# Fitting an antibody to the PRC barrel of RimM

An acidic protein surface poses a problem for a binder: its carboxylates and backbone groups need polar partners once water is displaced, while the hydrophobic side chains among them need a close fit. Here that surface belonged to the PRC barrel domain of ribosome maturation factor RimM from Thiobacillus denitrificans, and the binder was an antibody Fv.

Target: ENEFYWSDLIGLTVMNREGVELGKVDSLMESGAHDLLVVKGRREHLIPFVAAFVGKVDLAGGTVEVDWGEDY

Starting Fv: VH: QVQLPESGPRLVKPSETLSLTCSVSGESINNQYFMWTWIRQHPGKGLEWIGNILPSGYTDYSPSLKTRLTISIDTSKNQFYLRLNSATAADTAVYYCARSPPYPAYPSGNQDLAVVWGQGTTVTVSS VL: DIVMTQSPLSLPVTPGEPASISCRSSQSLRRRSGRTYLDWYLQKPGQSPQLLIYLASNRASGVPDRFSGSGSGTYFTLKISRVEAEDVGVYYCMQDVQLPYTFGQGTKVEIK

Here is the predicted structure of the unmutated complex.
């Protein structure tokens, strides 16, 4: 979404809208027309870095909210 | 051996809905390392990307088709679908489904990330 | 939309000889990473397209080393160092850097 903030996203805790912690942002990957948020926790999640899935980024609180199922 | 046979009516009347199914065999469609894609090839023309879907249900659509187009996925049936409303003669084509990774080189280690196409199915839109 | 223009549209070849196909895009296919999102496909007679080259220069798995891709920015070349009879078909370049993803119009390679 905003490429000049990629380094600020690394290490943020990823929370889904149901309050489940999915893991932490490990990296971002370039994927054709979209970037992917690589989240590592109990399992890996490759989340399209688009407004449909990625909501509030709270850099001060160290979290990013996503619309993503824990079983995806 | 991953296979992606396309199925659906081969003849569609103008203004009706073109509906196709891609049945995935040899692997689970519910794999986040793959993107599931529809492409078509019109007679006398080249290839046209229609859209793709991730197992999560996230879709990208060709802007020229977007208002008529729905791509959906049913992981329990290991299938994904194409619906194109209000068909016209311009929609006559060979329709392909395909599997590709969202990032061609990633991950390079443990997964069979080869791009795989179905055999194609011809759909004719005619009165 | 990014327009992909191939040349030539028809390429008669003699087995054993080299062949070259060019592809030009109306916009750069390079993203911030330096990667260039240009693919080449071959559609053999009666078959589905198959990927030959991705990211401009990488051969897909199982593709013979007589195929090579090169170029960056807006101009790209697919080369076949020694054409074989099995290489006949229609070759397409494709960009997947920007929606909608688009293909060139195709180059038909056939034995003369």
């Amino acid at each position: 979404e905003n490429e000049f903030y990629w380094s600020d996203l690394i290490g943020l805790t990823v929370m889904n809208r149901e309050g489940v912690e999915l893991g932490k942002v490990d990296s971002l990957m370039e994927s054709g027309a979209h970037d992917l948020l690589v989240v590592k926790g109990r399992r890996e999640h490759l989340i399209p870095f688009v407004a449909a899935f990625v909501g509030k980024v709270d850099l001060a609180g160290g979290t990013v909210e996503v619309d993503w199922g824990e079983d995806y | 051996q991953v296979q992606l046979p396309e199925s659906g009516p081969r003849l569609v009347k103008p203004s009706e809905t073109l509906s196709l199914t891609c049945s995935v065999s040899g692997e689970s469609i519910n794999n986040q390392y793959f993107m599931w894609t529809w492409i078509r090839q019109h007679p006398g023309k080249g290839l046209e990307w229609i859209g793709n879907i991730l197992p999560s249900g996230y879709t990208d659509y060709s802007p020229s088709l977007k208002t008529r187009l729905t791509i959906s996925i049913d992981t329990s049936k290991n299938q994904f679908y194409l619906r194109l409303n209000s068909a016209t003669a311009a929609d006559t084509a060979v329709y392909y489904c395909a599997r590709s990774p969202p990032y061609p080189a990633y991950p390079s280690g443990n997964q069979d990330l080869a791009v795989v196409w179905g055999q194609g199915t011809t759909v004719t839109v005619s009165s | 939309d990014i327009v992909m223009t191939q040349s030539p549209l028809s390429l008669p070849v003699t087995p054993g000889e080299p062949a070259s196909i060019s592809c030009r895009s109306s916009q750069s296919l390079r993203r911030r990473s330096g990667r260039t999102y240009l693919d080449w496909y071959l559609q053999k007679p009666g078959q589905s397209p198959q990927l030959l080259i991705y990211l401009a220069s990488n051969r897909a798995s199982g593709v013979p080393d007589r195929f090579s891709g090169s170029g960056s920015g807006t101009y790209f070349t697919l080369k076949i160092s020694r054409v074989e009879a099995e290489d006949v078909g229609v070759y397409y370049c494709m960009q997947d850097v920007q929606l909608p993803y688009t293909f060139g119009q195709g180059t038909k390679v056939e034995i003369k």

Every structure, and every gain, loss or tie in binding, was a computational estimate rather than a measurement. Each design was made from, and compared with, the best so far, called the template. Numbering is sequential along each chain; antibody residues are labelled heavy or light, and all others belong to the target.

## The light-chain loops and heavy CDR1 and CDR3

The first design, light Y101I, replaced a CDR3 tyrosine that rested on A33. It was predicted to perform worse than the template. Isoleucine made no steady target contact, suggesting that it lacked the ring's reach.

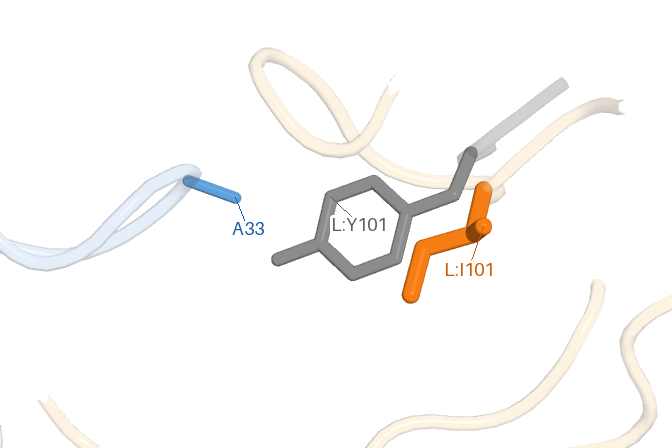
Light Y101I near A33, with the old side chain gray, the new one orange and target residues blue. Dashes in these pictures mark polar contacts in a single prediction; the text goes by what most predictions agree on, which may be fewer bonds.

Light R31K changed a CDR1 arginine that lay against E30, formed salt bridges with E30 and D35, and hydrogen-bonded to the G32 backbone. The predicted result was essentially unchanged affinity, and the template stayed. Lysine kept the D35 bridge and bonded to the S31 and G32 backbone, while light R35 paired with E30, perhaps compensating.

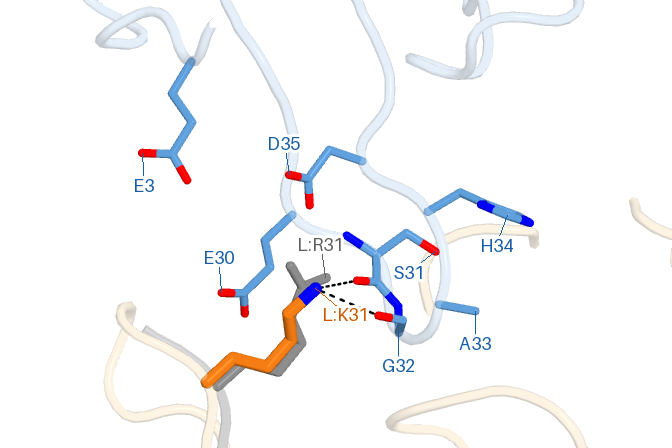
Light R31K beside E30, S31, G32 and D35.

Heavy Y106W enlarged a CDR3 tyrosine that touched M29 and L46 and hydrogen-bonded to E44. The change appeared inconsequential for predicted binding and was not kept. Tryptophan found no steady contact, so either the tyrosine contributed little or new contacts from light R32 to W6 and D35 offset its loss.

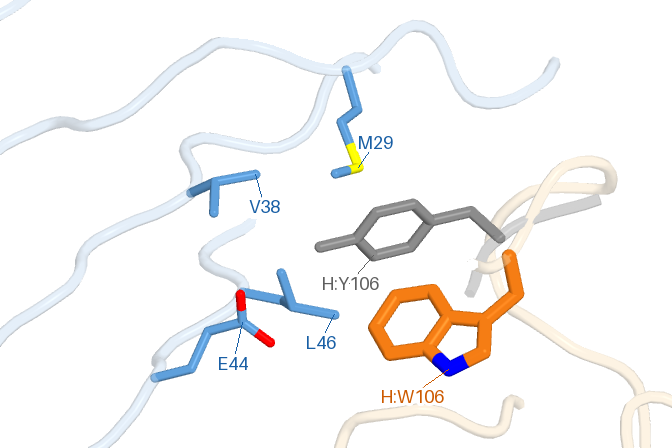
Heavy Y106W near M29, E44 and L46.

Light L99N put an amide in place of the CDR3 leucine that leaned on A33. Predicted binding went down. The complex could not be modelled reliably, although a polar group would plausibly be a poor partner for alanine's methyl.

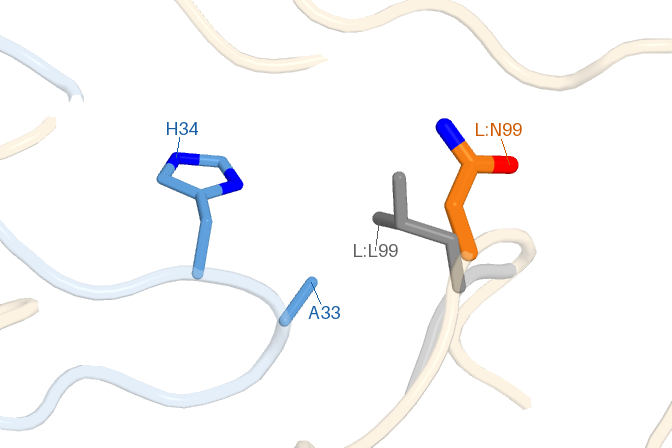
Light L99N near A33 and H34.

Heavy Y33R + light R31L replaced both a CDR1 tyrosine, which bonded to E44 and covered L46, and the arginine paired with E30 and D35. In silico, affinity declined sharply. No dependable binding arrangement emerged, and the loss could not be assigned to either change.

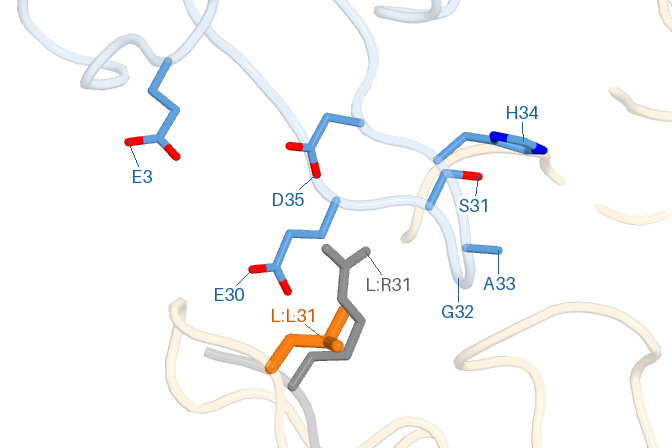
Light R31L, one of the paired changes, near E30, G32 and D35.

Light R31K + R32P combined lysine at that same light-chain position with removal of the neighboring arginine, which formed a salt bridge with E3. This design was predicted to perform on a par with the template, which was retained. Lysine bonded to the S31 and G32 backbone, proline only grazed E30, and light R35 again paired with E30. The E3 bridge seemed dispensable in this setting.

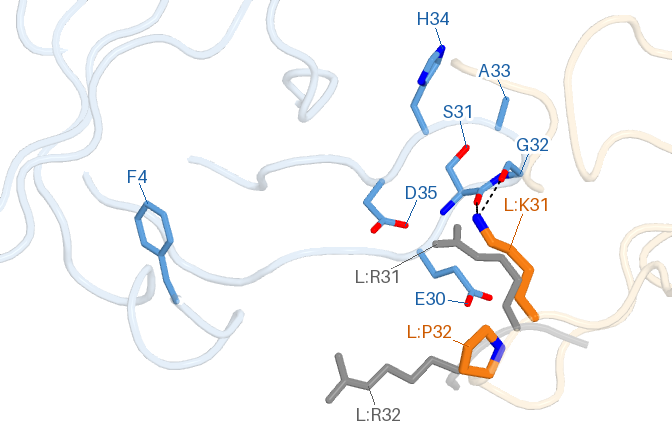
Light R31K + R32P beside E30, S31, G32 and D35.

## Contacts along the target's strands and the A33 turn

Heavy L54I + P102L changed a CDR2 leucine lying on P48 and a CDR3 proline whose backbone bonded to S31. The computed result was a gain in affinity, and this design became the template. Heavy I54 still touched P48, while heavy L102 kept the backbone bond and added packing on S31, L36 and L46. Light R31 and light Y101 also gained bonds to the backbone of H34 and A33, respectively. Better hydrophobic filling by heavy L102 was a plausible cause, but neither change was tested alone.

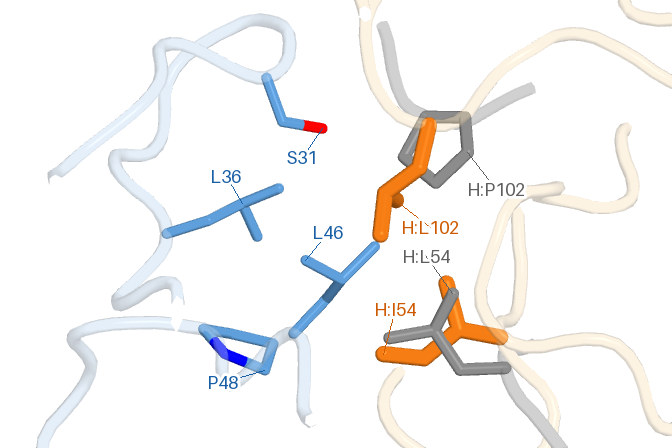
Heavy L54I + P102L with S31, L36, L46 and P48.

Light R32A shortened an arginine that now lay against W6 and bonded to E30 through its backbone. The change appeared detrimental to predicted binding. Alanine scarcely reached E30, and the recently gained bonds to H34 and A33 disappeared. In this template, the arginine may have helped position the light-chain loops.

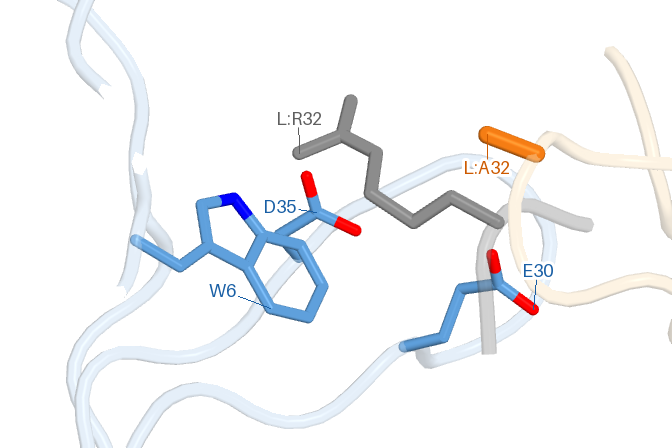
Light R32A near W6, E30 and D35.

Light R32H + L99T replaced the same arginine along with the leucine on A33. Predicted binding fell below the template's. Histidine kept the backbone bond to E30 but missed W6, and threonine only brushed A33. Either loss of packing could have been responsible.

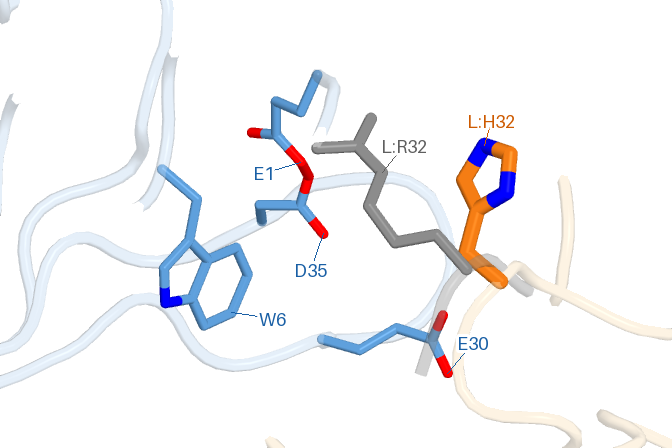
Light R32H, one of the paired changes, near W6, E30 and D35.

## Heavy CDR2 and light CDR1 and CDR3

Heavy P55F changed a CDR2 proline that had no steady contact with the target. In silico, affinity improved, and the change was carried forward. Phenylalanine settled against W68 and Y72, probably burying aromatic surface that proline could not reach.

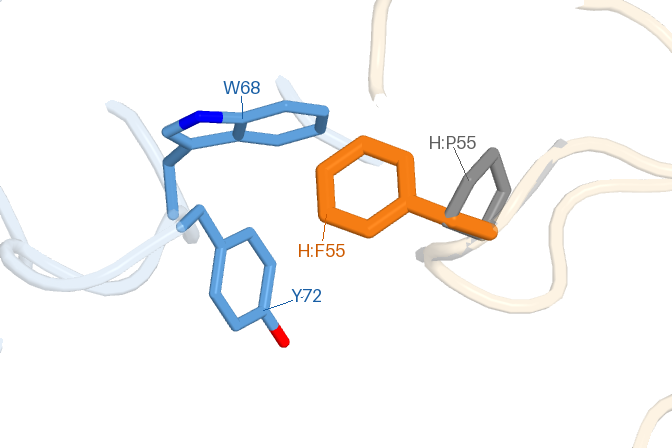
Heavy P55F near W68 and Y72.

Light R35Y + Y101H replaced a CDR1 arginine at the fringe of E30 and the tyrosine that now covered G32 and A33 and bonded to the A33 backbone. The design was predicted to perform far worse than the template. Light Y35 remained marginal, and light H101 lost the bond and barely met A33. This echoed light Y101I, although removing a positive charge near E30 may also have mattered.

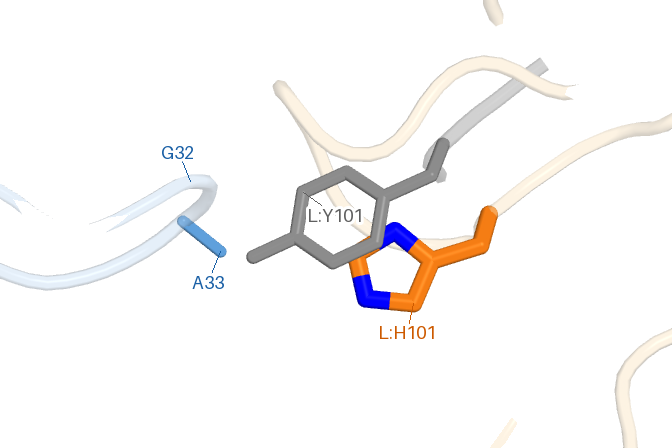
Light Y101H, one of the paired changes, near G32 and A33.

Heavy S56T added a methyl group to a CDR2 serine that touched W68. The calculation gave a gain in affinity, making this the new template. Threonine contacted F53 and Y72 as well as W68, suggesting that the methyl filled a gap among the rings.

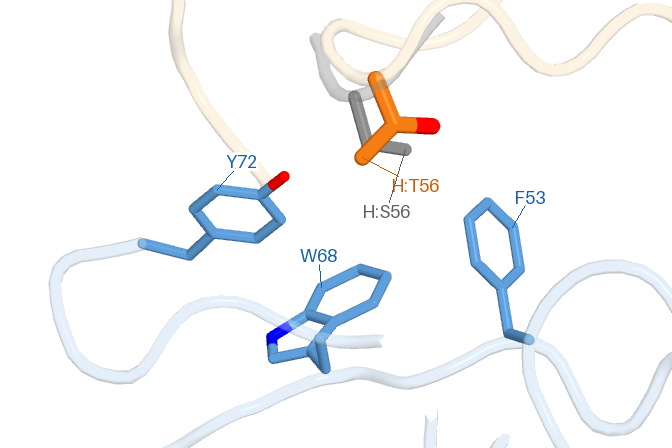
Heavy S56T with F53, W68 and Y72.

Heavy F55I exchanged the phenylalanine on W68 and Y72 for a branched aliphatic residue. The change appeared strongly detrimental to predicted binding. Like the original proline, isoleucine made no steady contact. Hydrophobicity alone was apparently insufficient without the ring's length and flat face.

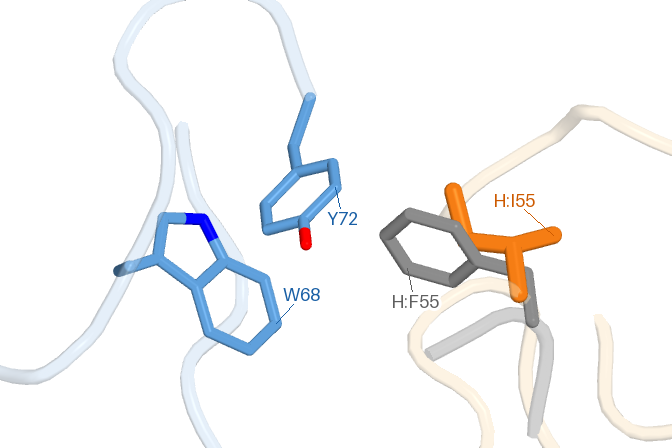
Heavy F55I near W68 and Y72.

## Backbone bonds and flanking loops

Heavy Q32N shortened a CDR1 glutamine that bonded to the backbone of E44 and L46 and lay against H45 and L46. Predicted binding went down. Asparagine held on to L46 only, and heavy L102 lost its packing on S31 and L46. The extra methylene probably let the amide span this stretch of strand.

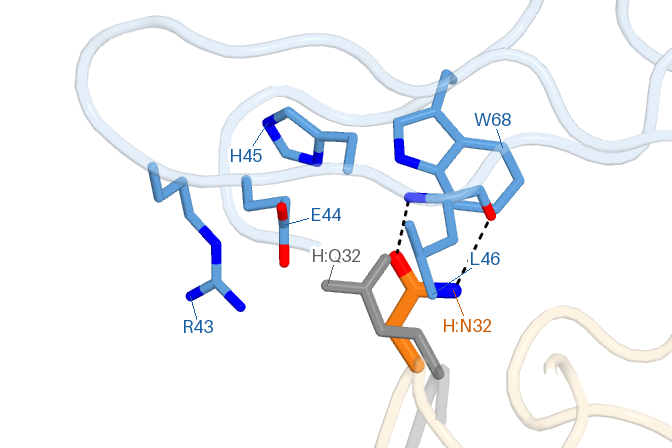
Heavy Q32N beside E44, H45 and L46.

Light R31K was then tried in the current template, where the arginine touched E30, paired with D35 and bonded to the G32 and H34 backbone. In silico, affinity declined. Lysine bonded to S31 and G32 but reached neither H34 nor D35. The change had been neutral before the H34 bond formed, so arginine's broad guanidinium group may have mattered more once it had that partner.

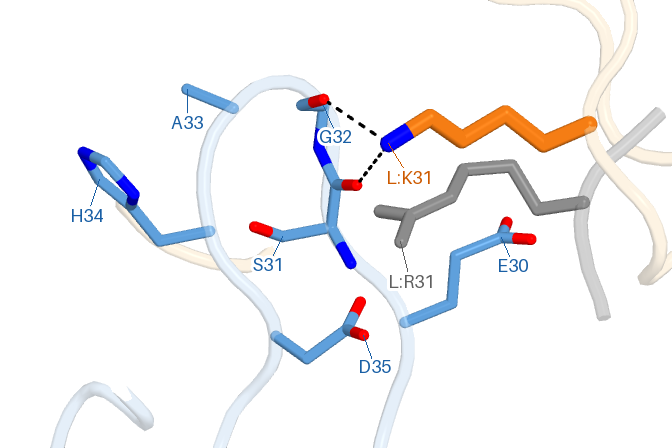
Light R31K beside E30, G32, H34 and D35.

Light S33W + L99S replaced a CDR1 serine, bonded to E30 through both side chain and backbone, and the leucine on A33. The design was predicted to perform far worse than the template. Tryptophan lay on E30 but kept only the backbone bond, light S99 made no steady contact, and heavy D60 lost its hold on H34. The two changes could not be separated, though every design lacking light L99 had fared worse.

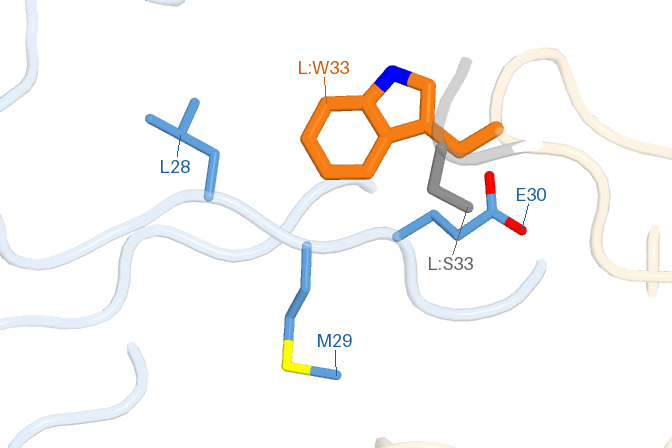
Light S33W, one of the paired changes, near M29 and E30.

Heavy Y58V shrank a CDR2 tyrosine that covered V50, A52 and F53. The computed result was a loss in affinity, so the template stood. Valine kept A52 and F53 but fell short of V50, and heavy T56 lost Y72, suggesting that the ring also supported nearby packing.

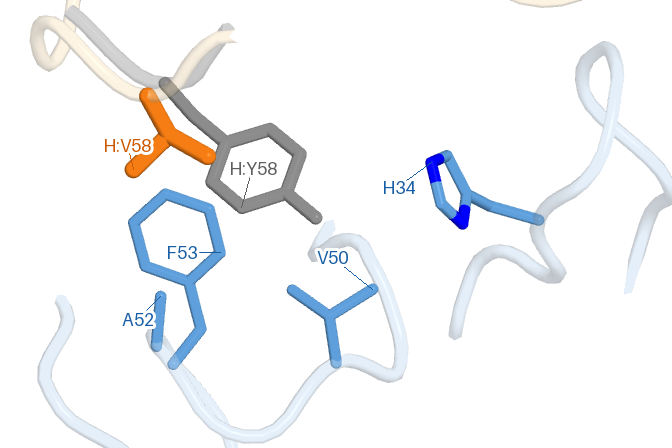
Heavy Y58V near V50, A52 and F53.

## The complete interface

The best design carried heavy L54I + P55F + S56T + P102L and the original light chain. It was predicted to bind far better than the starting Fv, with a confidently modelled interface.

Final Fv: VH: QVQLPESGPRLVKPSETLSLTCSVSGESINNQYFMWTWIRQHPGKGLEWIGNIIFTGYTDYSPSLKTRLTISIDTSKNQFYLRLNSATAADTAVYYCARSPLYPAYPSGNQDLAVVWGQGTTVTVSS VL: DIVMTQSPLSLPVTPGEPASISCRSSQSLRRRSGRTYLDWYLQKPGQSPQLLIYLASNRASGVPDRFSGSGSGTYFTLKISRVEAEDVGVYYCMQDVQLPYTFGQGTKVEIK

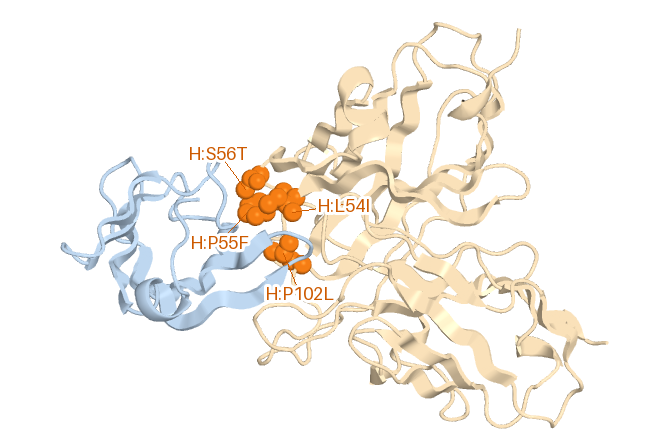
The final complex, with the target pale blue, the binder pale orange and the changed side chains as orange spheres.

The predictions favored close packing on the target's hydrophobic patches. Around F53, W68 and Y72, this meant an aromatic ring at heavy 55 and threonine at heavy 56, with tyrosine at heavy 58 extending to V50. Leucine at heavy 102 covered L36 and L46, although its benefit was seen only together with heavy L54I.

On the polar surface, they favored groups with enough reach: glutamine at heavy 32 for the E44 and L46 backbone, and arginine at light 31 for the G32 and H34 backbone and D35. Arginine at light 32 lay on W6, while leucine at light 99 and tyrosine at light 101 enclosed the turn at A33. Heavy 106 tolerated tryptophan in the starting design. The changes to avoid, by these predictions, were shortening the long polar side chains, making light 99 polar, and trading the rings at heavy 55, heavy 58 or light 101 for branched aliphatic residues.